Minibinder variants against a DUF6314 domain-containing protein

The target is a DUF6314 domain-containing protein from Pseudonocardiaceae, and the sequence shown may be a single domain of it. Its binding site lies mostly on strands, with neighbouring loops, and mixes nonpolar, aromatic and charged side chains.

Target sequence: MPFAITDLTAHFAGSWRLSREIVATDGEPIGTADGEAVFTVEDGVLVYRETGRMRLGAYTGPMSRTLRYHPAGGGRAAVHFDHGGFFHDLDLSTGAWATDHPCRDDIYRGEYLVLDAGHWRQEWVVTGPAKDHVITTRFTRG

Starting minibinder, 66 residues: GIDIKEFMEKLFEKFKDDQEYWIIKRVGNAILTGKKKPDESDPIIKEVIEKMKEVYKDLYGEDLEF

Predicted complex (target, then binder):
């Protein structure tokens, strides 16, 4: 059963360990990443910063990304890229949410699942002319 | 030759709304600065190379060759 969120900032603020897998639709592994994600509150915005390392075939190197979650009450937010552009909506009031992000000729279909106070995950199915893979990221508090 | 700062700025301008931009920027920079040889056998690396080719064509009007 999903873990309902009544206060997005209270649930997510702080540090999380992350583990990420990228897998082709036929099941072939494409890549992995491991690292840390930190949510901080800055002027009412929940700023998500991830850092770590990724492995894509022979490539191994640093990974970093910043997103901005703009809380809209309860478990709701508008999620933006660091540059300010809109990414996707979010409503975790039931602990589960499905959304999408169209980009050029690609479609990213995302699902969030909150498992308990210290575990949540995202899964993004990416479909496009040259893309057909799934990105799964698992977060554990600490 | 390629102005790396200008290239990376154009890459950002064009692909900043891609959810995978965090891959594009790191892999693209590594390829562009010669720290990593292109390897098109990996499908994600291949996608990054194609995006770099789009930027190169926008900036210089010709095809990028490695």
């Amino acid at each position: 059963m999903p873990f309902a969120i009544t206060d997005l900032t209270a649930h997510f603020a702080g540090s999380w360990r992350l583990s990420r897998e990228i897998v082709a639709t036929d099941g072939e592994p494409i890549g992995t990443a491991d690292g840390e994600a930190v949510f901080t509150v800055e002027d009412g915005v929940l700023v998500y910063r991830e850092t770590g390392r990724m492995r894509l075939g022979a490539y191994t190197g640093p990974m970093s990304r910043t997103l901005r979650y703009h809380p809209a009450g309860g478990g709701r937010a508008a999620v933006h890229f660091d540059h300010g552009g809109f990414f996707h909506d979010l409503d975790l009031s039931t602990g589960a949410w499905a959304t999408d992000h169209p980009c050029r000729d690609d479609i990213y279909r995302g699902e969030y699942l909150v498992l308990d106070a210290g575990h949540w995950r995202q899964e993004w199915v990416v479909t496009g002319p040259a893309k057909d893979h799934v990105i799964t990221t698992r977060f554990t508090r600490g | 030759g390629i102005d790396i700062k200008e290239f990376m700025e154009k890459l950002f301008e064009k692909f900043k709304d891609d959810q995978e931009y965090w891959i594009i920027k790191r892999v693209g920079n590594a390829i562009l600065t010669g720290k990593k040889k292109p390897d098109e056998s990996d499908p994600i690396i291949k996608e990054v190379i194609e995006k770099m080719k789009e930027v190169y064509k926008d900036l210089y009007g010709e095809d990028l060759e490695f």

Nothing here is measured in a laboratory: all structures and outcomes are computer predictions. Each design is made from, and compared with, the reference, meaning the best design so far. Residues belong to the binder unless identified as the target's.

1. Problem: Does I23R give the target a stronger partner than the starting design? Solution: No, a far weaker one is predicted. I23, in helix 2, only grazes the target's nonpolar I22, M54 and L56. Arginine brings length and charge to this greasy patch, a likely mismatch, though the variant cannot be placed reliably enough to show its contacts. The starting design remains the reference.

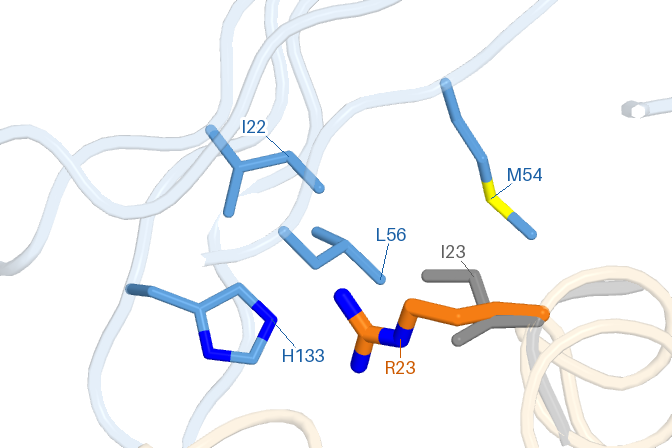
I23R is overlaid on the reference pose near target I22, M54 and L56, with the old side chain gray, the new one orange and target residues blue. Each close-up shows one of several predicted models, with close polar atoms joined by dashes; the discussion ignores those that don't recur across predictions.

2. Problem: Would the D17H variant outcompete the reference for the target? Solution: No, it is predicted to lose heavily and is dropped. D17, in the loop after helix 1, hydrogen-bonds to target H83 and has a backbone hydrogen bond with target H101. The variant's binding geometry is uncertain, but a bulkier, mostly neutral ring may be unable to replace the compact carboxylate.

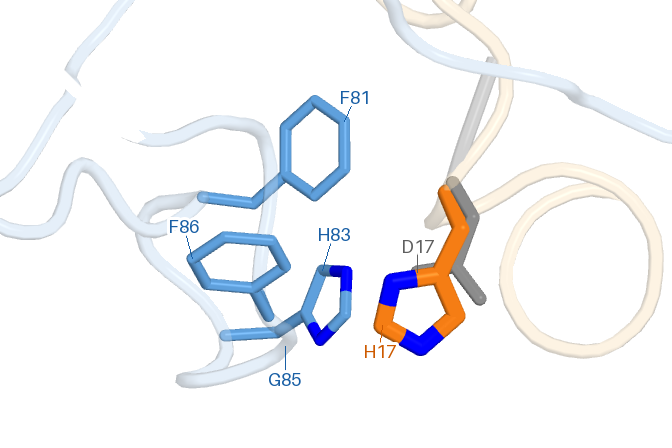
D17H is overlaid on the reference pose near target F81, H83 and F86.

3. Problem: How does predicted affinity change with E20W and P43I? Solution: It falls sharply, and neither swap is kept. Loop residue E20 lies against target Y108 and I135, forms a salt bridge with target K131 and hydrogen-bonds to target H133. P43, in helix 3, touches target I30. No dependable complex emerges. Tryptophan cannot supply the salt bridge, but either swap could be responsible.

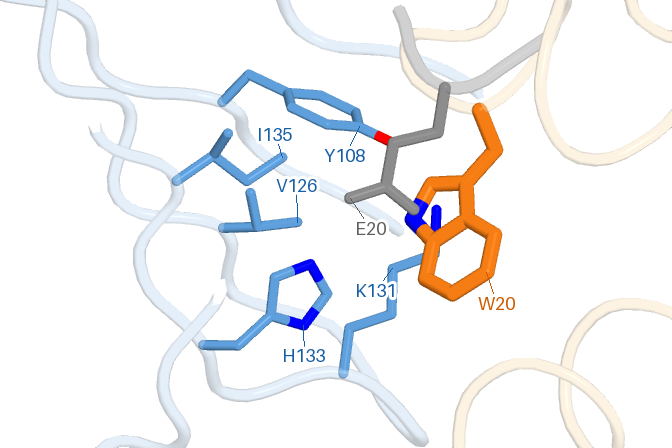
E20W is overlaid on the reference pose near target Y108, K131, H133 and I135.

4. Problem: Would I44V make the binder better? Solution: Probably not; predicted binding looks unchanged, so I44 stays. In helix 3, it meets the target's I22, I30 and H133. The smaller valine retains only target I30, and the hydrogen bond from D42 to the backbone of target G57 also disappears. Some of this packing seems dispensable.

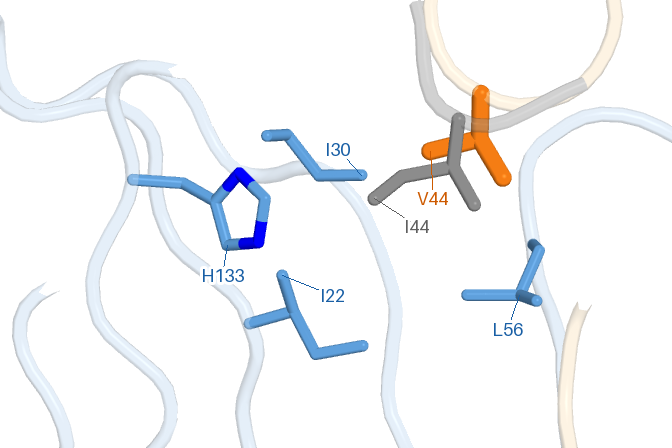
I44V is shown with target I22, I30, L56 and H133.

5. Problem: Does I23V give the target a stronger partner than the reference? Solution: No, the predicted partner is far weaker and is set aside. Valine stays nonpolar and is only one carbon smaller, yet it yields no trustworthy placement. The light contacts of I23 with target I22, M54 and L56 do not explain so large a loss. Since arginine also fails, isoleucine's particular shape may matter.

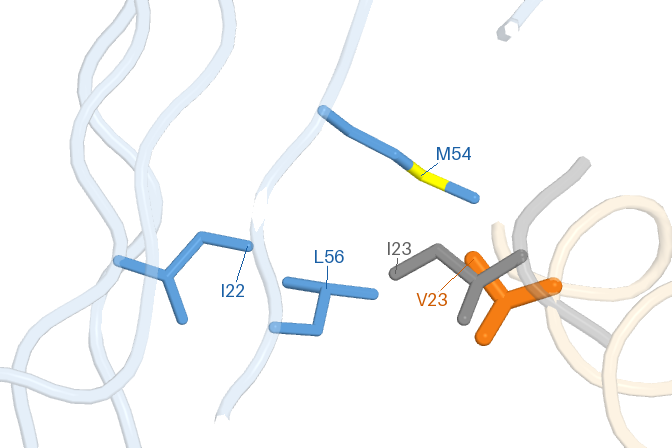
I23V is shown with target I22, M54 and L56.

6. Problem: Would the V27N variant outcompete the reference? Solution: No, it is expected to lose by a wide margin, so V27 stays. This helix 2 valine rests against target Y59. The variant's contacts are uncertain, but a polar amide plausibly suits that aromatic surface less well, and asparagine is also a poor helix former.

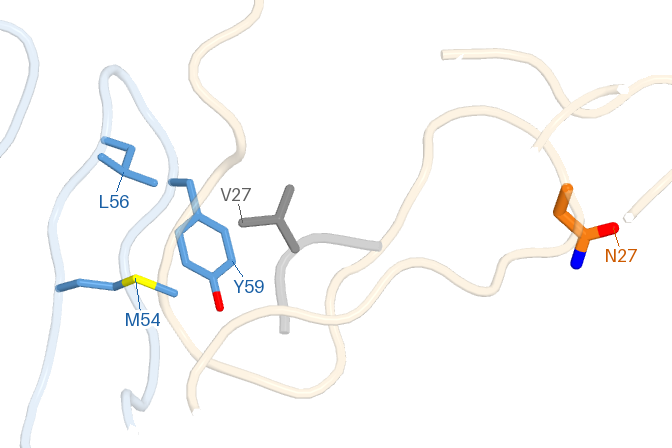
V27N is overlaid on the reference pose near target M54, L56 and Y59.

7. Problem: What happens to predicted affinity with F15D and R26L? Solution: It drops steeply, and the pair is discarded. F15, in helix 1, leans on target R104. R26, in helix 2, lies along target M54 and P62 and hydrogen-bonds to target S64. The variant has no reliable docking position. Losing the aromatic ring, arginine's hydrogen-bonding tip or both could account for this.

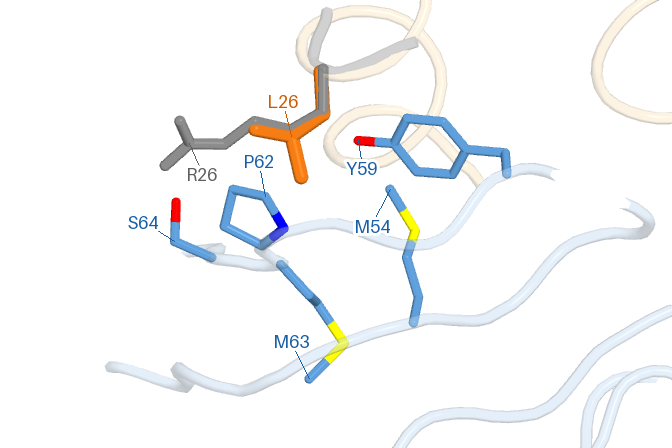
R26L is overlaid on the reference pose near target M54, P62 and S64.

8. Problem: Would F15Q make the binder better? Solution: Probably not; predicted binding looks far worse, and F15 stays. With no credible complex, glutamine's contacts are unknown. This lone swap suggests that the broad ring matters, whether by lying against target R104 or by supporting the binder's own fold.

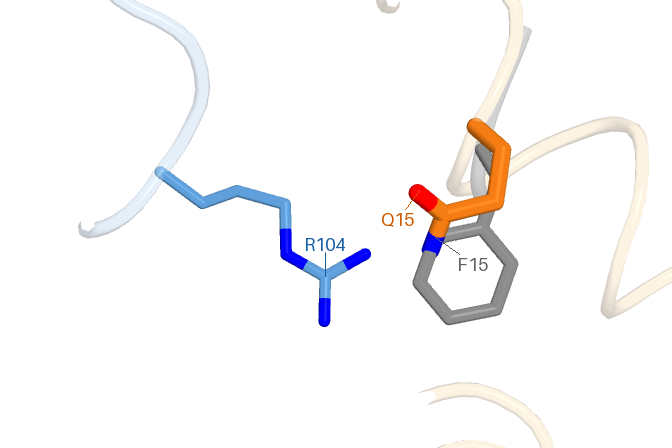
F15Q is shown with target R104.

9. Problem: Do E20N and I44W give the target a stronger partner? Solution: No, a much weaker one is predicted, and the reference stands. Asparagine is shorter than E20 and lacks the charge that pairs with target K131. Tryptophan may crowd the space where I44 meets target I22, I30 and H133. The variant cannot be positioned with confidence, and the two effects cannot be separated.

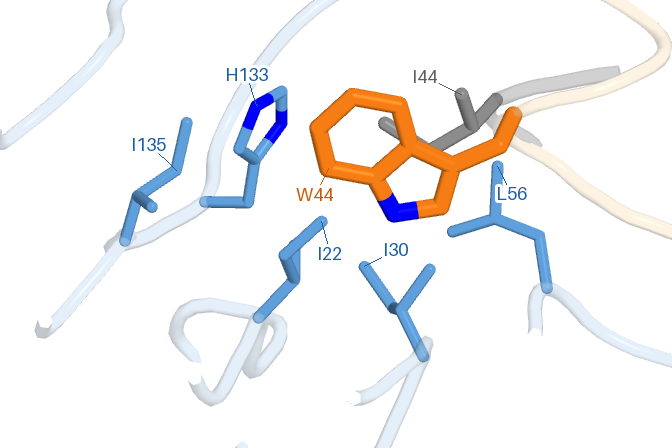
I44W is overlaid on the reference pose near target I22, I30, L56 and H133.

10. Problem: Would the W22Y variant outcompete the reference? Solution: Yes, plausibly by a large predicted margin, and it becomes the reference. In helix 2, W22 sits against the target's R20, M54, M63 and R65. Tyrosine keeps the packing with target M63 and R65 and makes a hydrogen bond to target R20. A smaller ring with a polar tip appears to suit this arginine-flanked spot, even though the contact with target M54 and the bond from D42 to target G57 are lost.

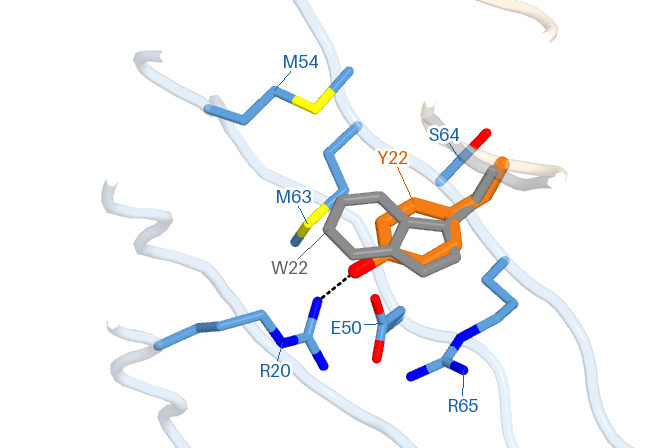
W22Y is shown with target R20, M54, M63 and R65.

11. Problem: How does predicted affinity respond to D17E and Y22F? Solution: It falls, so D17 and Y22 remain. Phenylalanine touches target R20, M63 and R65 but has no hydroxyl for hydrogen bonding. E17 keeps the backbone bond with target H101 and rests against target F81 and H83, without the hydrogen bond to the latter. K14 also comes near the like-charged target R104. Either missing hydrogen bond could contribute to the decline.

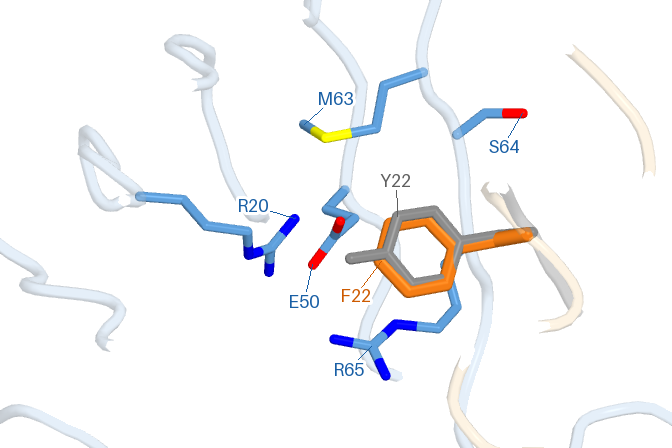
Y22F is shown with target R20, M63 and R65.

12. Problem: Would K36R make the binder better? Solution: Probably not; modelled binding looks the same, and K36 stays. Both long, positive side chains reach from the loop after helix 2 to target Y59, so they appear interchangeable. Elsewhere, D42 bonds to the backbone of target G57 and K14 approaches target R104, with no evident net effect.

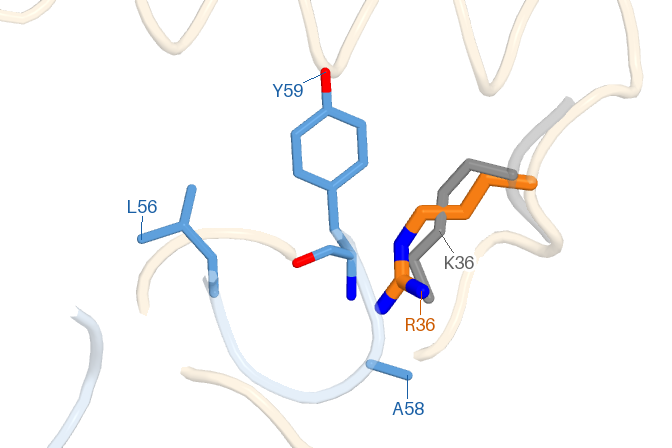
K36R is shown with target L56, A58 and Y59.

13. Problem: Does Q19P give the target a stronger partner than the reference? Solution: Yes, a stronger one is predicted, and Q19P joins W22Y in the reference. Loop residue Q19 contacts the target's F87, Y108 and W124. Proline nestles among the target's F81, F87, H101 and Y108 and gains a backbone hydrogen bond with target R65. D17 now touches target F81, while P43 leaves target I30. The compact ring probably fits this aromatic pocket and may stiffen the loop in a useful shape.

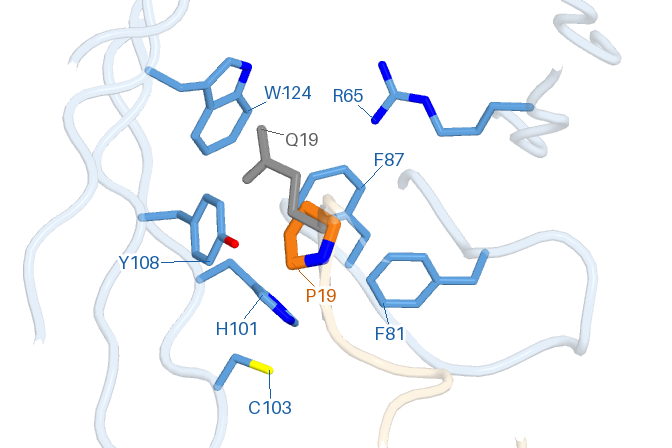
Q19P is shown with target R65, F81, F87, H101 and Y108.

14. Problem: Would a variant with F15Y and E54D outcompete the reference? Solution: Plausibly not; they are predicted to be evenly matched, and neither swap is kept. Tyrosine still lies against target R104, consistent with a preference for an aromatic ring here. In helix 3, the shorter D54 loses the salt bridge E54 makes with that arginine. K14 gains a backbone hydrogen bond with target R104 and P43 returns to target I30, which may compensate.

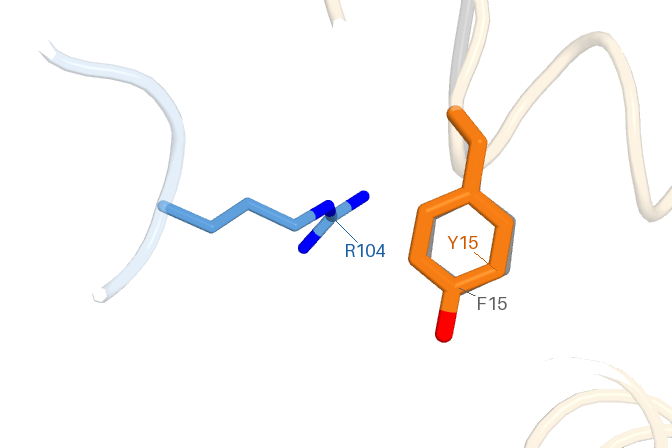
F15Y is shown with target R104.

15. Problem: What do D18P and I23V do to predicted affinity? Solution: It falls a long way, and both are rejected. Loop residue D18 touches target C103, hydrogen-bonds to target Y108 and pairs with target K131, while I23 now rests on target M54 and L56. No convincing complex forms. Proline removes the carboxylate, but I23V is already very damaging alone in design 5, so the cost of D18P is unknown.

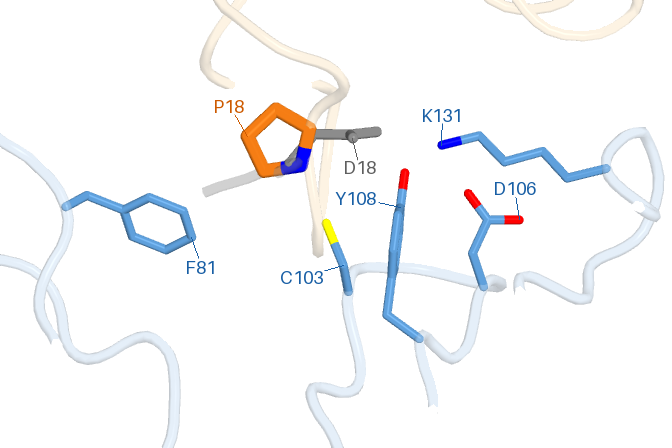
D18P is overlaid on the reference pose near target C103, D106, Y108 and K131.

16. Problem: Would D42N and E47D make the binder better? Solution: Probably, yes; predicted binding improves, and both enter the reference. Loop residue D42 bonds to the backbone of target G57, whereas N42 bonds to that of target I30 and touches target L56. In helix 3, E47 forms a salt bridge with target K131 but sits near the negative target D106; D47 only brushes target A130 and K131. P43 regains target I30, and I44 adds target I22 and L56. Closer nonpolar packing and less repulsion may outweigh the lost bridge, but neither swap can be credited alone.

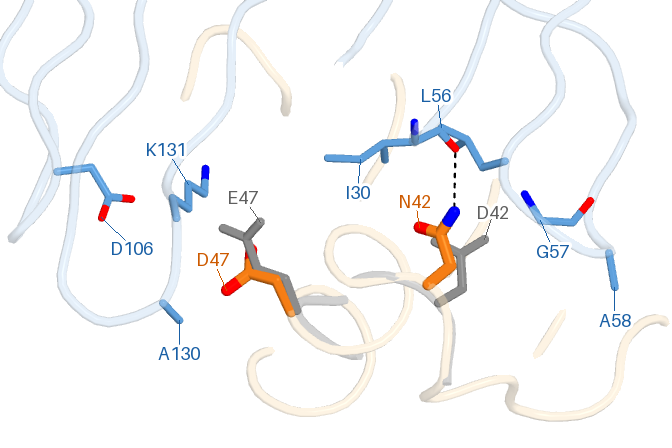
D42N and E47D are shown with target I30, L56, G57, D106, A130 and K131.

17. Problem: Does D39N give the target a stronger partner? Solution: No, an equivalent one is predicted, so D39 stays. This loop aspartate merely skims target A58, and asparagine makes no lasting contact. The charge seems to matter little at this edge of the interface.

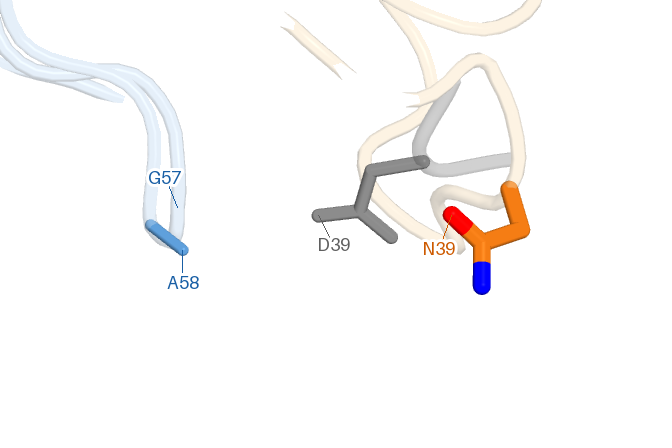
D39N is shown with target G57 and A58.

18. Problem: Would a variant with D18E and K36R outcompete the reference? Solution: Plausibly not; their predicted binding is level, and the reference stands. E18 reproduces the contacts of D18 with target C103, Y108 and K131 and remains near the like-charged target D106. R36 keeps target Y59 and adds a hydrogen bond to the backbone of target T60. K14 moves away from target R104, and P19 loses a contact with target C103. Preserved charges and largely preserved contacts probably explain the tie.

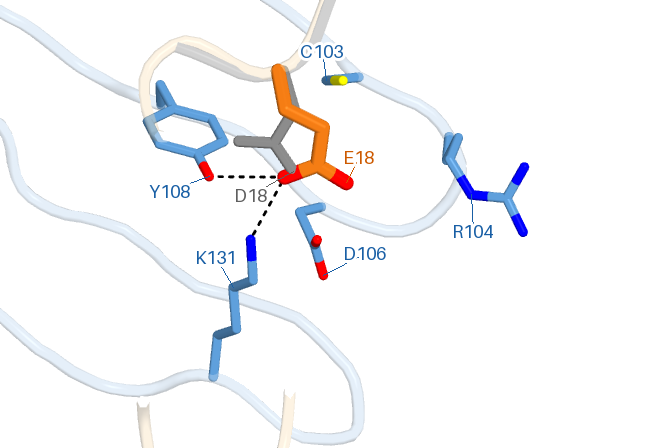
D18E is shown with target C103, D106, Y108 and K131.

The best overall is design 16, which carries Q19P, W22Y, D42N and E47D. It is predicted to bind far better than the start, with a confidently modelled interface.

Final sequence: GIDIKEFMEKLFEKFKDDPEYYIIKRVGNAILTGKKKPDESNPIIKDVIEKMKEVYKDLYGEDLEF

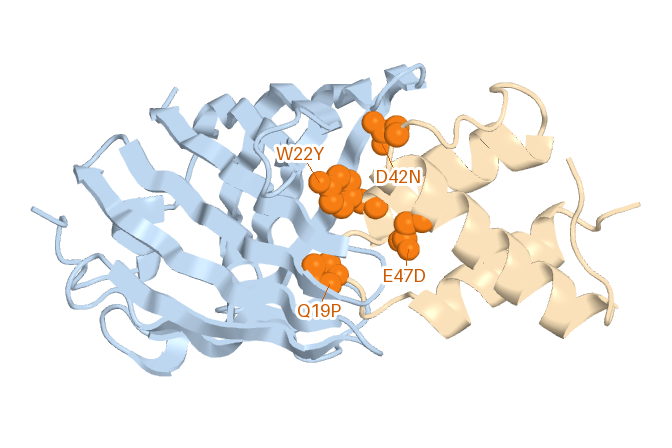
The whole final complex is shown with the target pale blue, the binder pale orange and the side chains that differ from the start as orange spheres.

The predictions favor a binder whose loop after helix 1 combines acidic side chains with a compact ring. D17 bonds to target H83, D18 and E20 engage target Y108 and K131, and P19 sits in the target's aromatic pocket. Just before this loop, they favor an aromatic residue at position 15 against target R104. In helix 2, they favor tyrosine at 22 to bond with target R20, isoleucine at 23 beside target M54 and L56, and nonpolar valine at 27 against target Y59, with R26 retained to reach target S64. N42 and D47 are favored as a pair, alongside a modest aliphatic side chain at 44.

Conservative swaps at binder positions 18, 36, 39 and 54 appear tolerated, with no predicted gain. The predictions disfavor polar amides at 15 or 27, histidine at 17, and either arginine or valine at 23. Replacing E20, R26 or P43, putting proline at 18 or tryptophan at 44, lengthening D17 and removing the Y22 hydroxyl also look risky, though that evidence comes only from paired swaps.